The starting design was a nanobody set against a stress-response A/B barrel domain-containing protein from Porphyromonas. Every structure and binding effect described here was computed, not measured.

Target sequence: MIRHIVMFKLKEELSERDLTDIISRAKTELEALVPKIDVLRDLKVYTNVNPKEEYHFSLIADLDKFEDVEVYALHPDHMAIVTGLIKPNLAKRACVDIVV

Starting nanobody: QVQLQESGGGLVQAGGSLRLSCAASGSTFKIRLMGWYRQAPGKEREFVATITRSGRTFYADSVKGRFTISRDNAKNTVYLQMNSLKPEDTAVYYCAVIIRDDDDNGLYDMYWGQGTQVTVSS

Computed backbone of the complex, before any changes:
Amino acid sequence: MIRHIVMFKLKEELSERDLTDIISRAKTELEALVPKIDVLRDLKVYTNVNPKEEYHFSLIADLDKFEDVEVYALHPDHMAIVTGLIKPNLAKRACVDIVV
Amino acid sequence: QVQLQESGGGLVQAGGSLRLSCAASGSTFKIRLMGWYRQAPGKEREFVATITRSGRTFYADSVKGRFTISRDNAKNTVYLQMNSLKPEDTAVYYCAVIIRDDDDNGLYDMYWGQGTQVTVSS
């Protein structure tokens, strides 16, 4: 099983209200992908509770095999969230794909 | 940089067929997925169909069973075979490609063609 872990830093010019709203929408929309995307076993979004770290939130997704990560990434419903919500507000992203 | 060239649009009667083509040129090695979106007058652009380099396909529910997407990897060309056309299919059809932009935090990005008009008359 592959665990896809992504951390997101949003743009500095965003207000705290905007940060909270964007993270809440990201959680709702990304987690709703699980029933829509066959290869996606689970997806959870978590807010970073450490105020000293630069990343604001993360996602953790579980898939059967590494090849499924790109299938998920290129899915039209996922791409709608990336282009409509994530990319316009994103400053920095990091990603690890691990075997579990 | 990727350039997209669309063709195959036109006027057709309901129940008829059209085949759209889109050829990609330039930095095509970055292309992860090719496909089609459409925009009817007064509506938002909507997903129609996409195909990966390995041939995996995705379709909007409204076109399943009527439209078939295919690709020719040697020509970097995607095709949309549109059968059993309905007046509701009338729209500008845009070729789309998804690339992975190494300079944009490893995110995927979409590039669009200029569009080709498809008009389905009753």

Numbering runs sequentially along each chain, without an antibody scheme. The binder sat mainly on a helical stretch of the target. In CDR1, Arg32 formed a salt bridge with target Glu70 and, with Leu33, covered target Leu74. In CDR2, Arg56 rested on target Val71 and Phe58 on target His75 and Pro76, the latter also met by framework Phe47. In CDR3, Ile98 and Tyr108 lay over target Leu74 and Met79, Leu107 reached target Leu90 and Arg93, and Asp104 and Asp109 paired with target Lys87. Each variant was built on the best design so far, called the template.

## Variant 1: positions 58, 108 and 109

With serine in place of Phe58, aspartate in place of Tyr108 and tyrosine in place of Asp109, predicted binding was far weaker than the template's. No reliable binding orientation emerged. Two aromatic side chains and the salt bridge to target Lys87 had been removed together, so no single edit could be blamed.

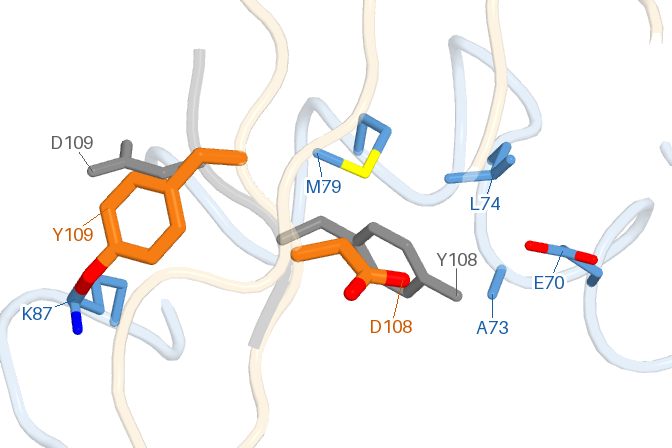
Aspartate at 108 and tyrosine at 109 near target Leu74, Met79 and Lys87, with old side chains gray, new ones orange and target residues blue. Only one of the repeated predictions is pictured each time, with dashes for its possible hydrogen bonds; the text counts only contacts that most of the models share.

## Variant 2: position 108

Isoleucine in place of Tyr108 left predicted binding about unchanged. It kept the contact with target Met79 but not Ala73 or Leu74, and binder Ile98 also lost Leu74. A smaller hydrophobic residue apparently sufficed on this template, which was retained.

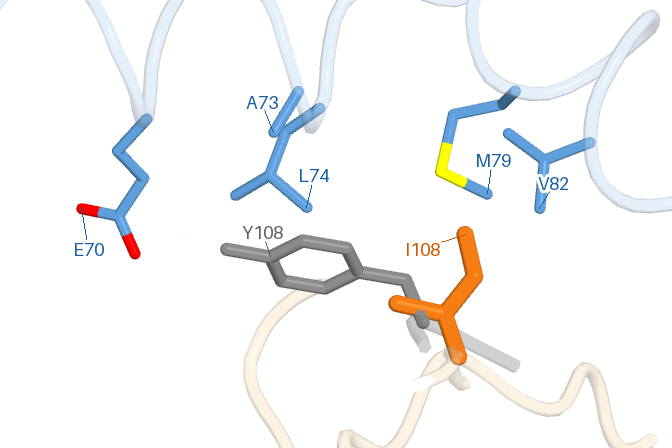
Isoleucine at 108 with target Ala73, Leu74 and Met79.

## Variant 3: position 56

For valine in place of Arg56, computed binding was stronger, and the variant became the template. Arginine had leaned on target Val71, whereas valine made no persistent contact. The contacts did not explain the gain, though shedding a flexible, charged side chain beside a nonpolar residue may have helped.

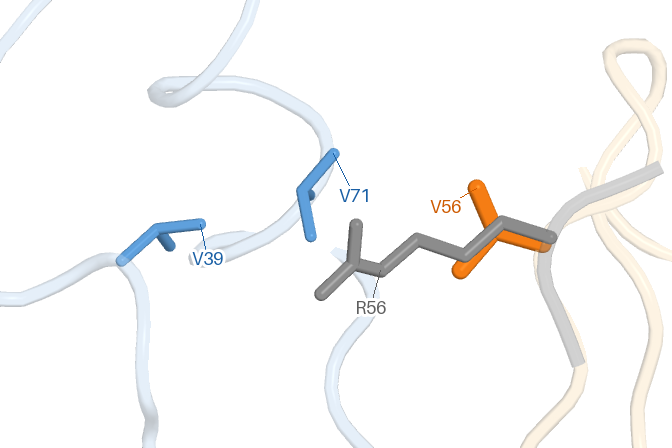
Valine at 56 with target Val39 and Val71.

## Variant 4: position 32

Lysine in place of Arg32 produced essentially unaltered binding in the prediction and was not adopted. The salt bridge to target Glu70 disappeared while the contact with Leu74 survived, suggesting that the nonpolar stem mattered more than the ion pair.

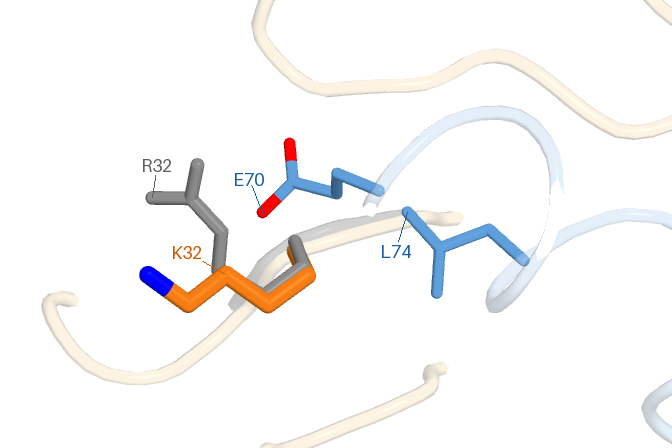
Lysine at 32 with target Glu70 and Leu74.

## Variant 5: position 105

With methionine in place of Asn105, the nanobody was expected to bind as before. Both residues lay against target Lys92 and Arg93, with a backbone hydrogen bond to Arg93. Methionine also reached target Leu90 and Ala91, but the wider coverage brought no evident benefit, and the template stood.

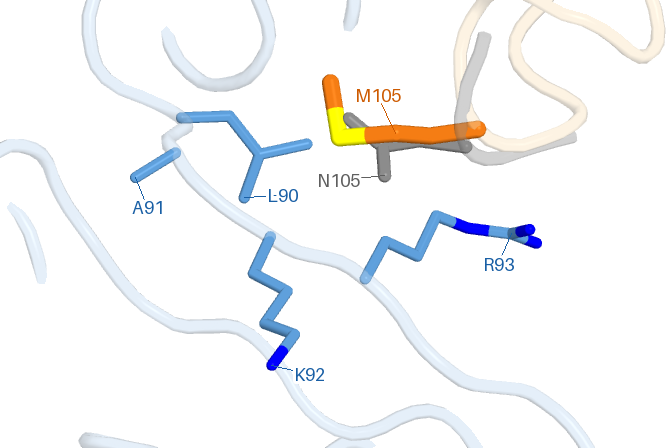
Methionine at 105 along target Leu90 to Arg93.

## Variant 6: positions 54, 58 and 110

With arginine in place of Ser54, tryptophan in place of Phe58 and isoleucine in place of Met110, predicted binding improved, and all three edits were kept. Tryptophan extended the footprint from target His75 and Pro76 to Val71 and Leu74, as suited a broad ring over a largely nonpolar surface. Isoleucine settled on target Met79 and Thr83, where methionine had only grazed Met79. Arginine brushed target Glu67, where serine had no lasting contact. Their separate contributions were unresolved.

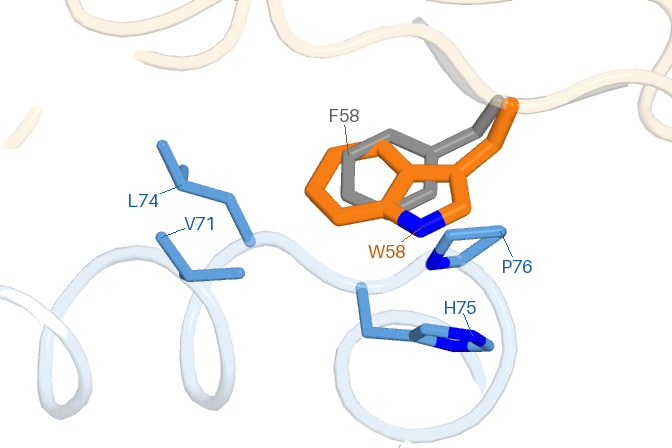
Tryptophan at 58 with target Val71, Leu74, His75 and Pro76.

## Variant 7: position 108

Between the template and a variant with arginine in place of Tyr108, the template was the better predicted binder. Tyrosine had hydrogen-bonded to target Glu70 and covered Ala73, Leu74 and Met79. Arginine merely skimmed target Ala73, Leu74 and Lys87, although binder Leu107 gained target Val82. Since isoleucine had been tolerated, charge on this hydrophobic patch was a plausible cause.

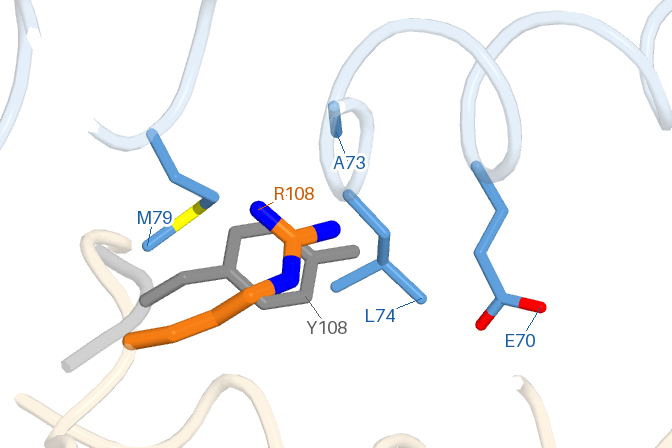
Arginine at 108 with target Glu70, Ala73, Leu74 and Met79.

## Variant 8: position 103

Glutamate in place of Asp103 was predicted to make little difference and was set aside. Neither acid held a contact with the target, although binder Asn105 gained a hydrogen bond to the backbone of target Ala91.

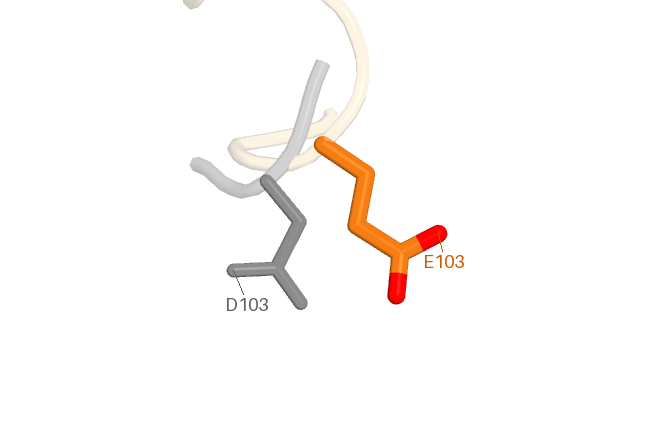
Glutamate at 103, with no target residue close enough to draw.

## Variant 9: position 98

For methionine in place of Ile98, modelled binding held steady, as did the template. Both hydrophobic side chains covered target Leu74 and Met79. Binder Leu107 and Asp109 lost their packing against target Leu90 and Lys87, respectively, at no apparent cost.

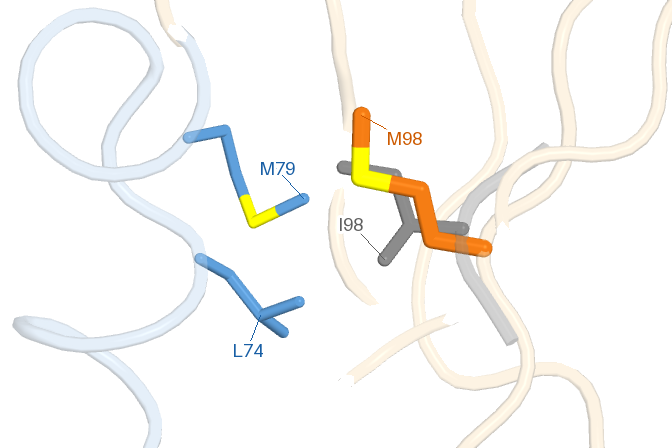
Methionine at 98 with target Leu74 and Met79.

## Variant 10: positions 104 and 105

Leucine in place of Asp104 and phenylalanine in place of Asn105 produced tighter predicted binding and were carried forward. Aspartate had no stable contact in this template, whereas leucine rested on target Lys87. Phenylalanine kept the backbone hydrogen bond to target Arg93 and added packing along Ala91, Lys92 and Arg93. Binder Leu107 traded target Leu90 for Val82. The pair probably exploited the nonpolar stems of the basic residues, though methionine at 105 had shown that coverage there was not always enough.

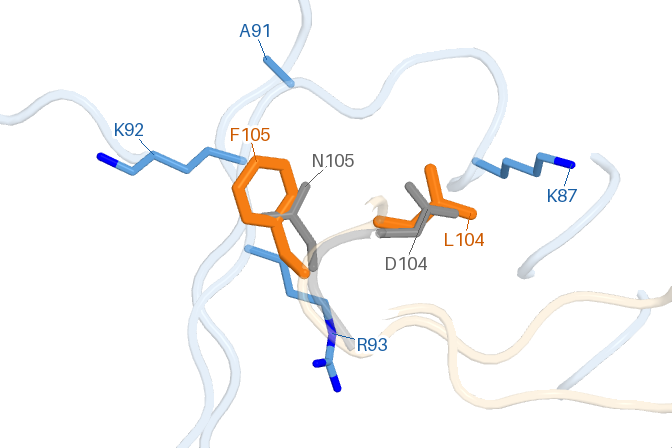
Leucine at 104 and phenylalanine at 105 with target Lys87 and Ala91 to Arg93.

## Variant 11: positions 108 and 109

With serine in place of Tyr108 and arginine in place of Asp109, the nanobody was expected to bind much more loosely than the template. Serine kept target Met79 and made a backbone hydrogen bond to Lys87, but lost Glu70, Ala73 and Leu74. Arginine replaced the salt bridge to target Lys87 with a glancing approach between like charges, and binder Ile98 lost target Leu74. Either edit could have been responsible.

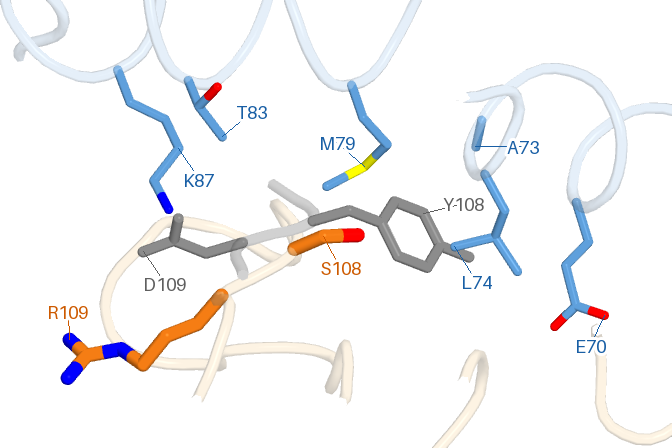
Serine at 108 and arginine at 109 with target Glu70, Leu74, Met79 and Lys87.

## Variant 12: positions 105 and 108

With valine in place of Phe105 and tryptophan in place of Tyr108, computed binding deteriorated, and both edits were dropped. Valine retained only the backbone hydrogen bond to target Arg93. Tryptophan, despite its size, lost target Glu70, Ala73 and Leu74, keeping Met79 and adding a backbone hydrogen bond to Lys87. Packing had thinned at both sites, so the cause remained ambiguous.

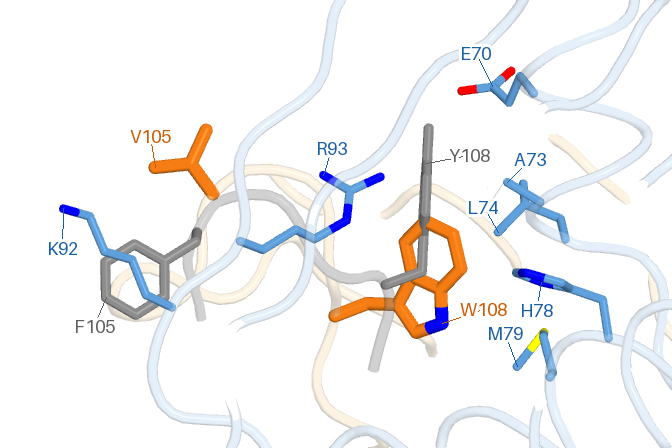
Valine at 105 and tryptophan at 108 with target Leu74, Met79, Lys92 and Arg93.

## Variant 13: position 32

Between the template and a variant with glycine in place of Arg32, the template was by far the better predicted binder. Glycine lost target Glu70 and scarcely reached Leu74, and binder Tyr108 lost its hydrogen bond to Glu70. Since lysine had managed without the salt bridge, lost packing or a loosened loop seemed the likelier explanation.

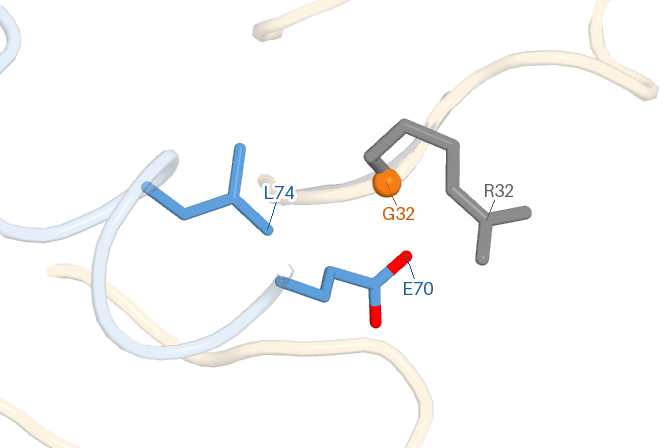
Glycine at 32 with target Glu70 and Leu74.

## Variant 14: position 58

Leucine in place of Trp58 was predicted to make a poorer binder and was discarded. Of target Val71, Leu74, His75 and Pro76, it reached only the proline. Hydrophobic character alone was apparently insufficient without the breadth of the ring.

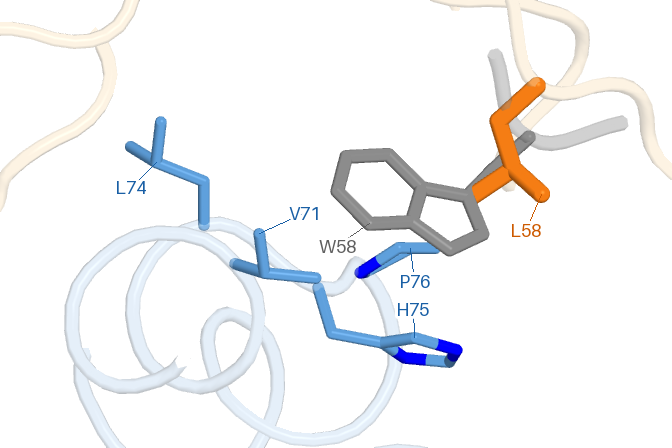
Leucine at 58 with target Val71, Leu74, His75 and Pro76.

## Variant 15: position 57

For isoleucine in place of Thr57, modelled binding was stronger, and this became the template. Neither residue engaged the target directly, but binder Thr52 now met target Leu74 and binder Val56 met target Val71. The edit may have acted indirectly, by adjusting how CDR2 sat.

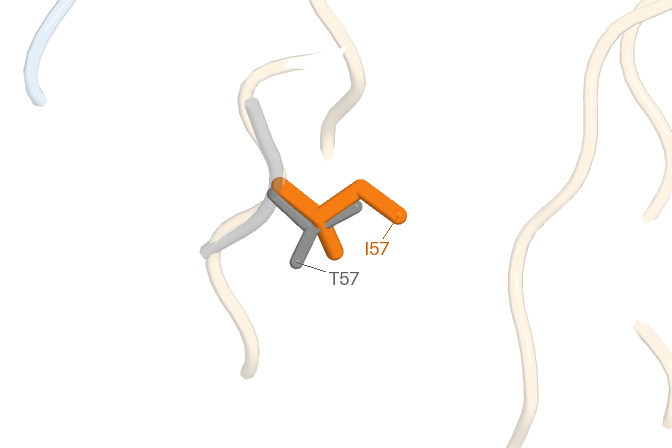
Isoleucine at 57, with no target residue close enough to draw.

## Variant 16: positions 54, 58 and 107

Lysine in place of Arg54, histidine in place of Trp58 and phenylalanine in place of Leu107 produced far weaker predicted binding and were not kept. Lysine lost target Glu67, histidine held only target His75 and Pro76, and phenylalanine exchanged target Lys87 for Leu90. Binder Thr52 and Val56 also lost their contacts. The retreat of CDR2 echoed the result with leucine at 58, though no edit was isolated.

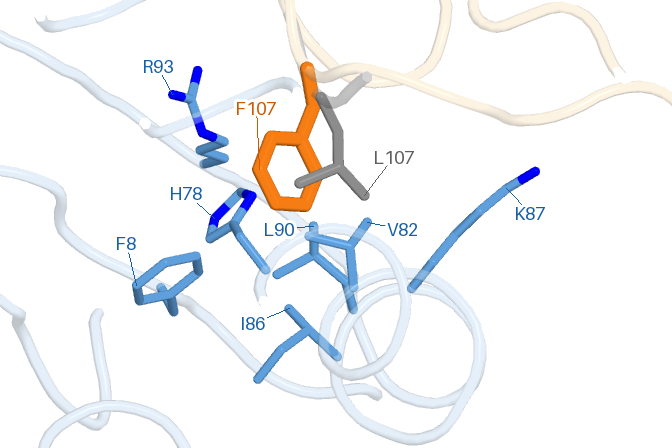
Phenylalanine at 107 with target Val82, Ile86, Lys87, Leu90 and Arg93.

## Variant 17: positions 32, 33 and 99

With lysine in place of Arg32, alanine in place of Leu33 and methionine in place of Ile99, the nanobody was expected to bind much like the template, which stayed. Lysine gave up target Glu70, but both CDR1 residues still touched target Leu74, and position 99 remained outside the interface. Binder Val56 and Leu107 lost target Val71 and Ile86, respectively, without evident penalty.

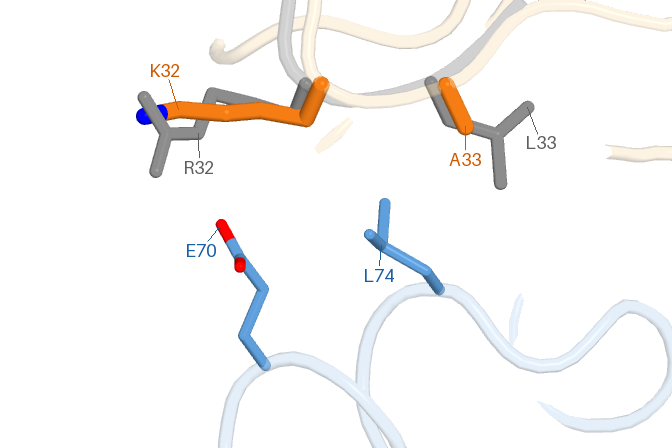
Lysine at 32 and alanine at 33 with target Glu70 and Leu74.

## Variant 18: position 32

With lysine in place of Arg32 as the sole edit, predicted binding persisted about unchanged, and arginine was retained. Once again the contact with target Leu74 remained and the salt bridge to Glu70 appeared dispensable.

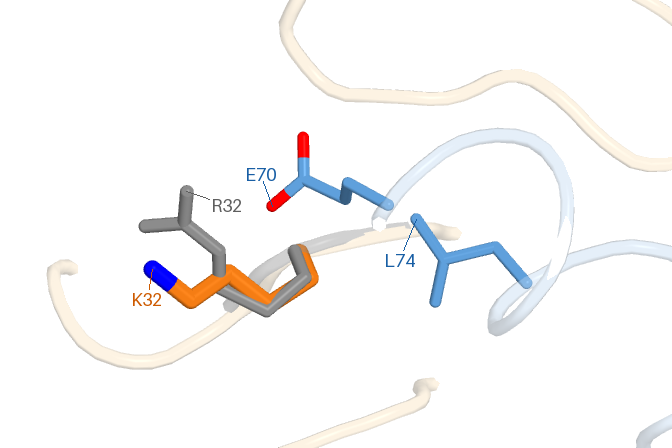
Lysine at 32 beside target Glu70 and Leu74.

## The resulting design

The best design was variant 15, carrying Arg54, Val56, Ile57, Trp58, Leu104, Phe105 and Ile110. It was predicted to bind far better than the start, with a confidently modelled interface.

Final nanobody: QVQLQESGGGLVQAGGSLRLSCAASGSTFKIRLMGWYRQAPGKEREFVATITRRGVIWYADSVKGRFTISRDNAKNTVYLQMNSLKPEDTAVYYCAVIIRDDDLFGLYDIYWGQGTQVTVSS

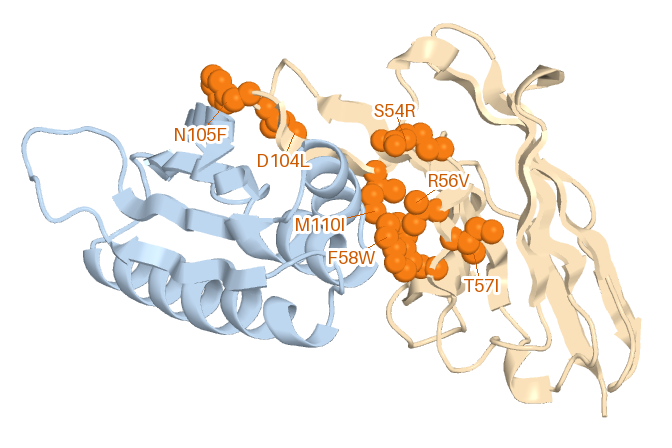
The final complex, with the target pale blue, the binder pale orange and side chains differing from the start as orange spheres.

## What the target wanted

The predictions favored broad nonpolar coverage of target Val71, Leu74, Pro76 and Met79. On the binder, that meant a large aromatic at 58, ideally tryptophan, a long side chain at 32, either arginine or lysine, and isoleucine or methionine at 98. Tyrosine suited 108, although isoleucine was tolerated early on. Valine at 56 and isoleucine at 57 each helped, perhaps indirectly.

Toward target Thr83, Lys87 and the Ala91 to Arg93 strand, the favored designs carried hydrophobic residues at binder positions 104, 105, 107 and 110, with Asp109 pairing with the lysine, though their individual value was not established. The predictions argued against glycine at 32, a smaller side chain at 58 and charge at 108. Both variants that replaced Tyr108 and Asp109 together were predicted to bind far worse.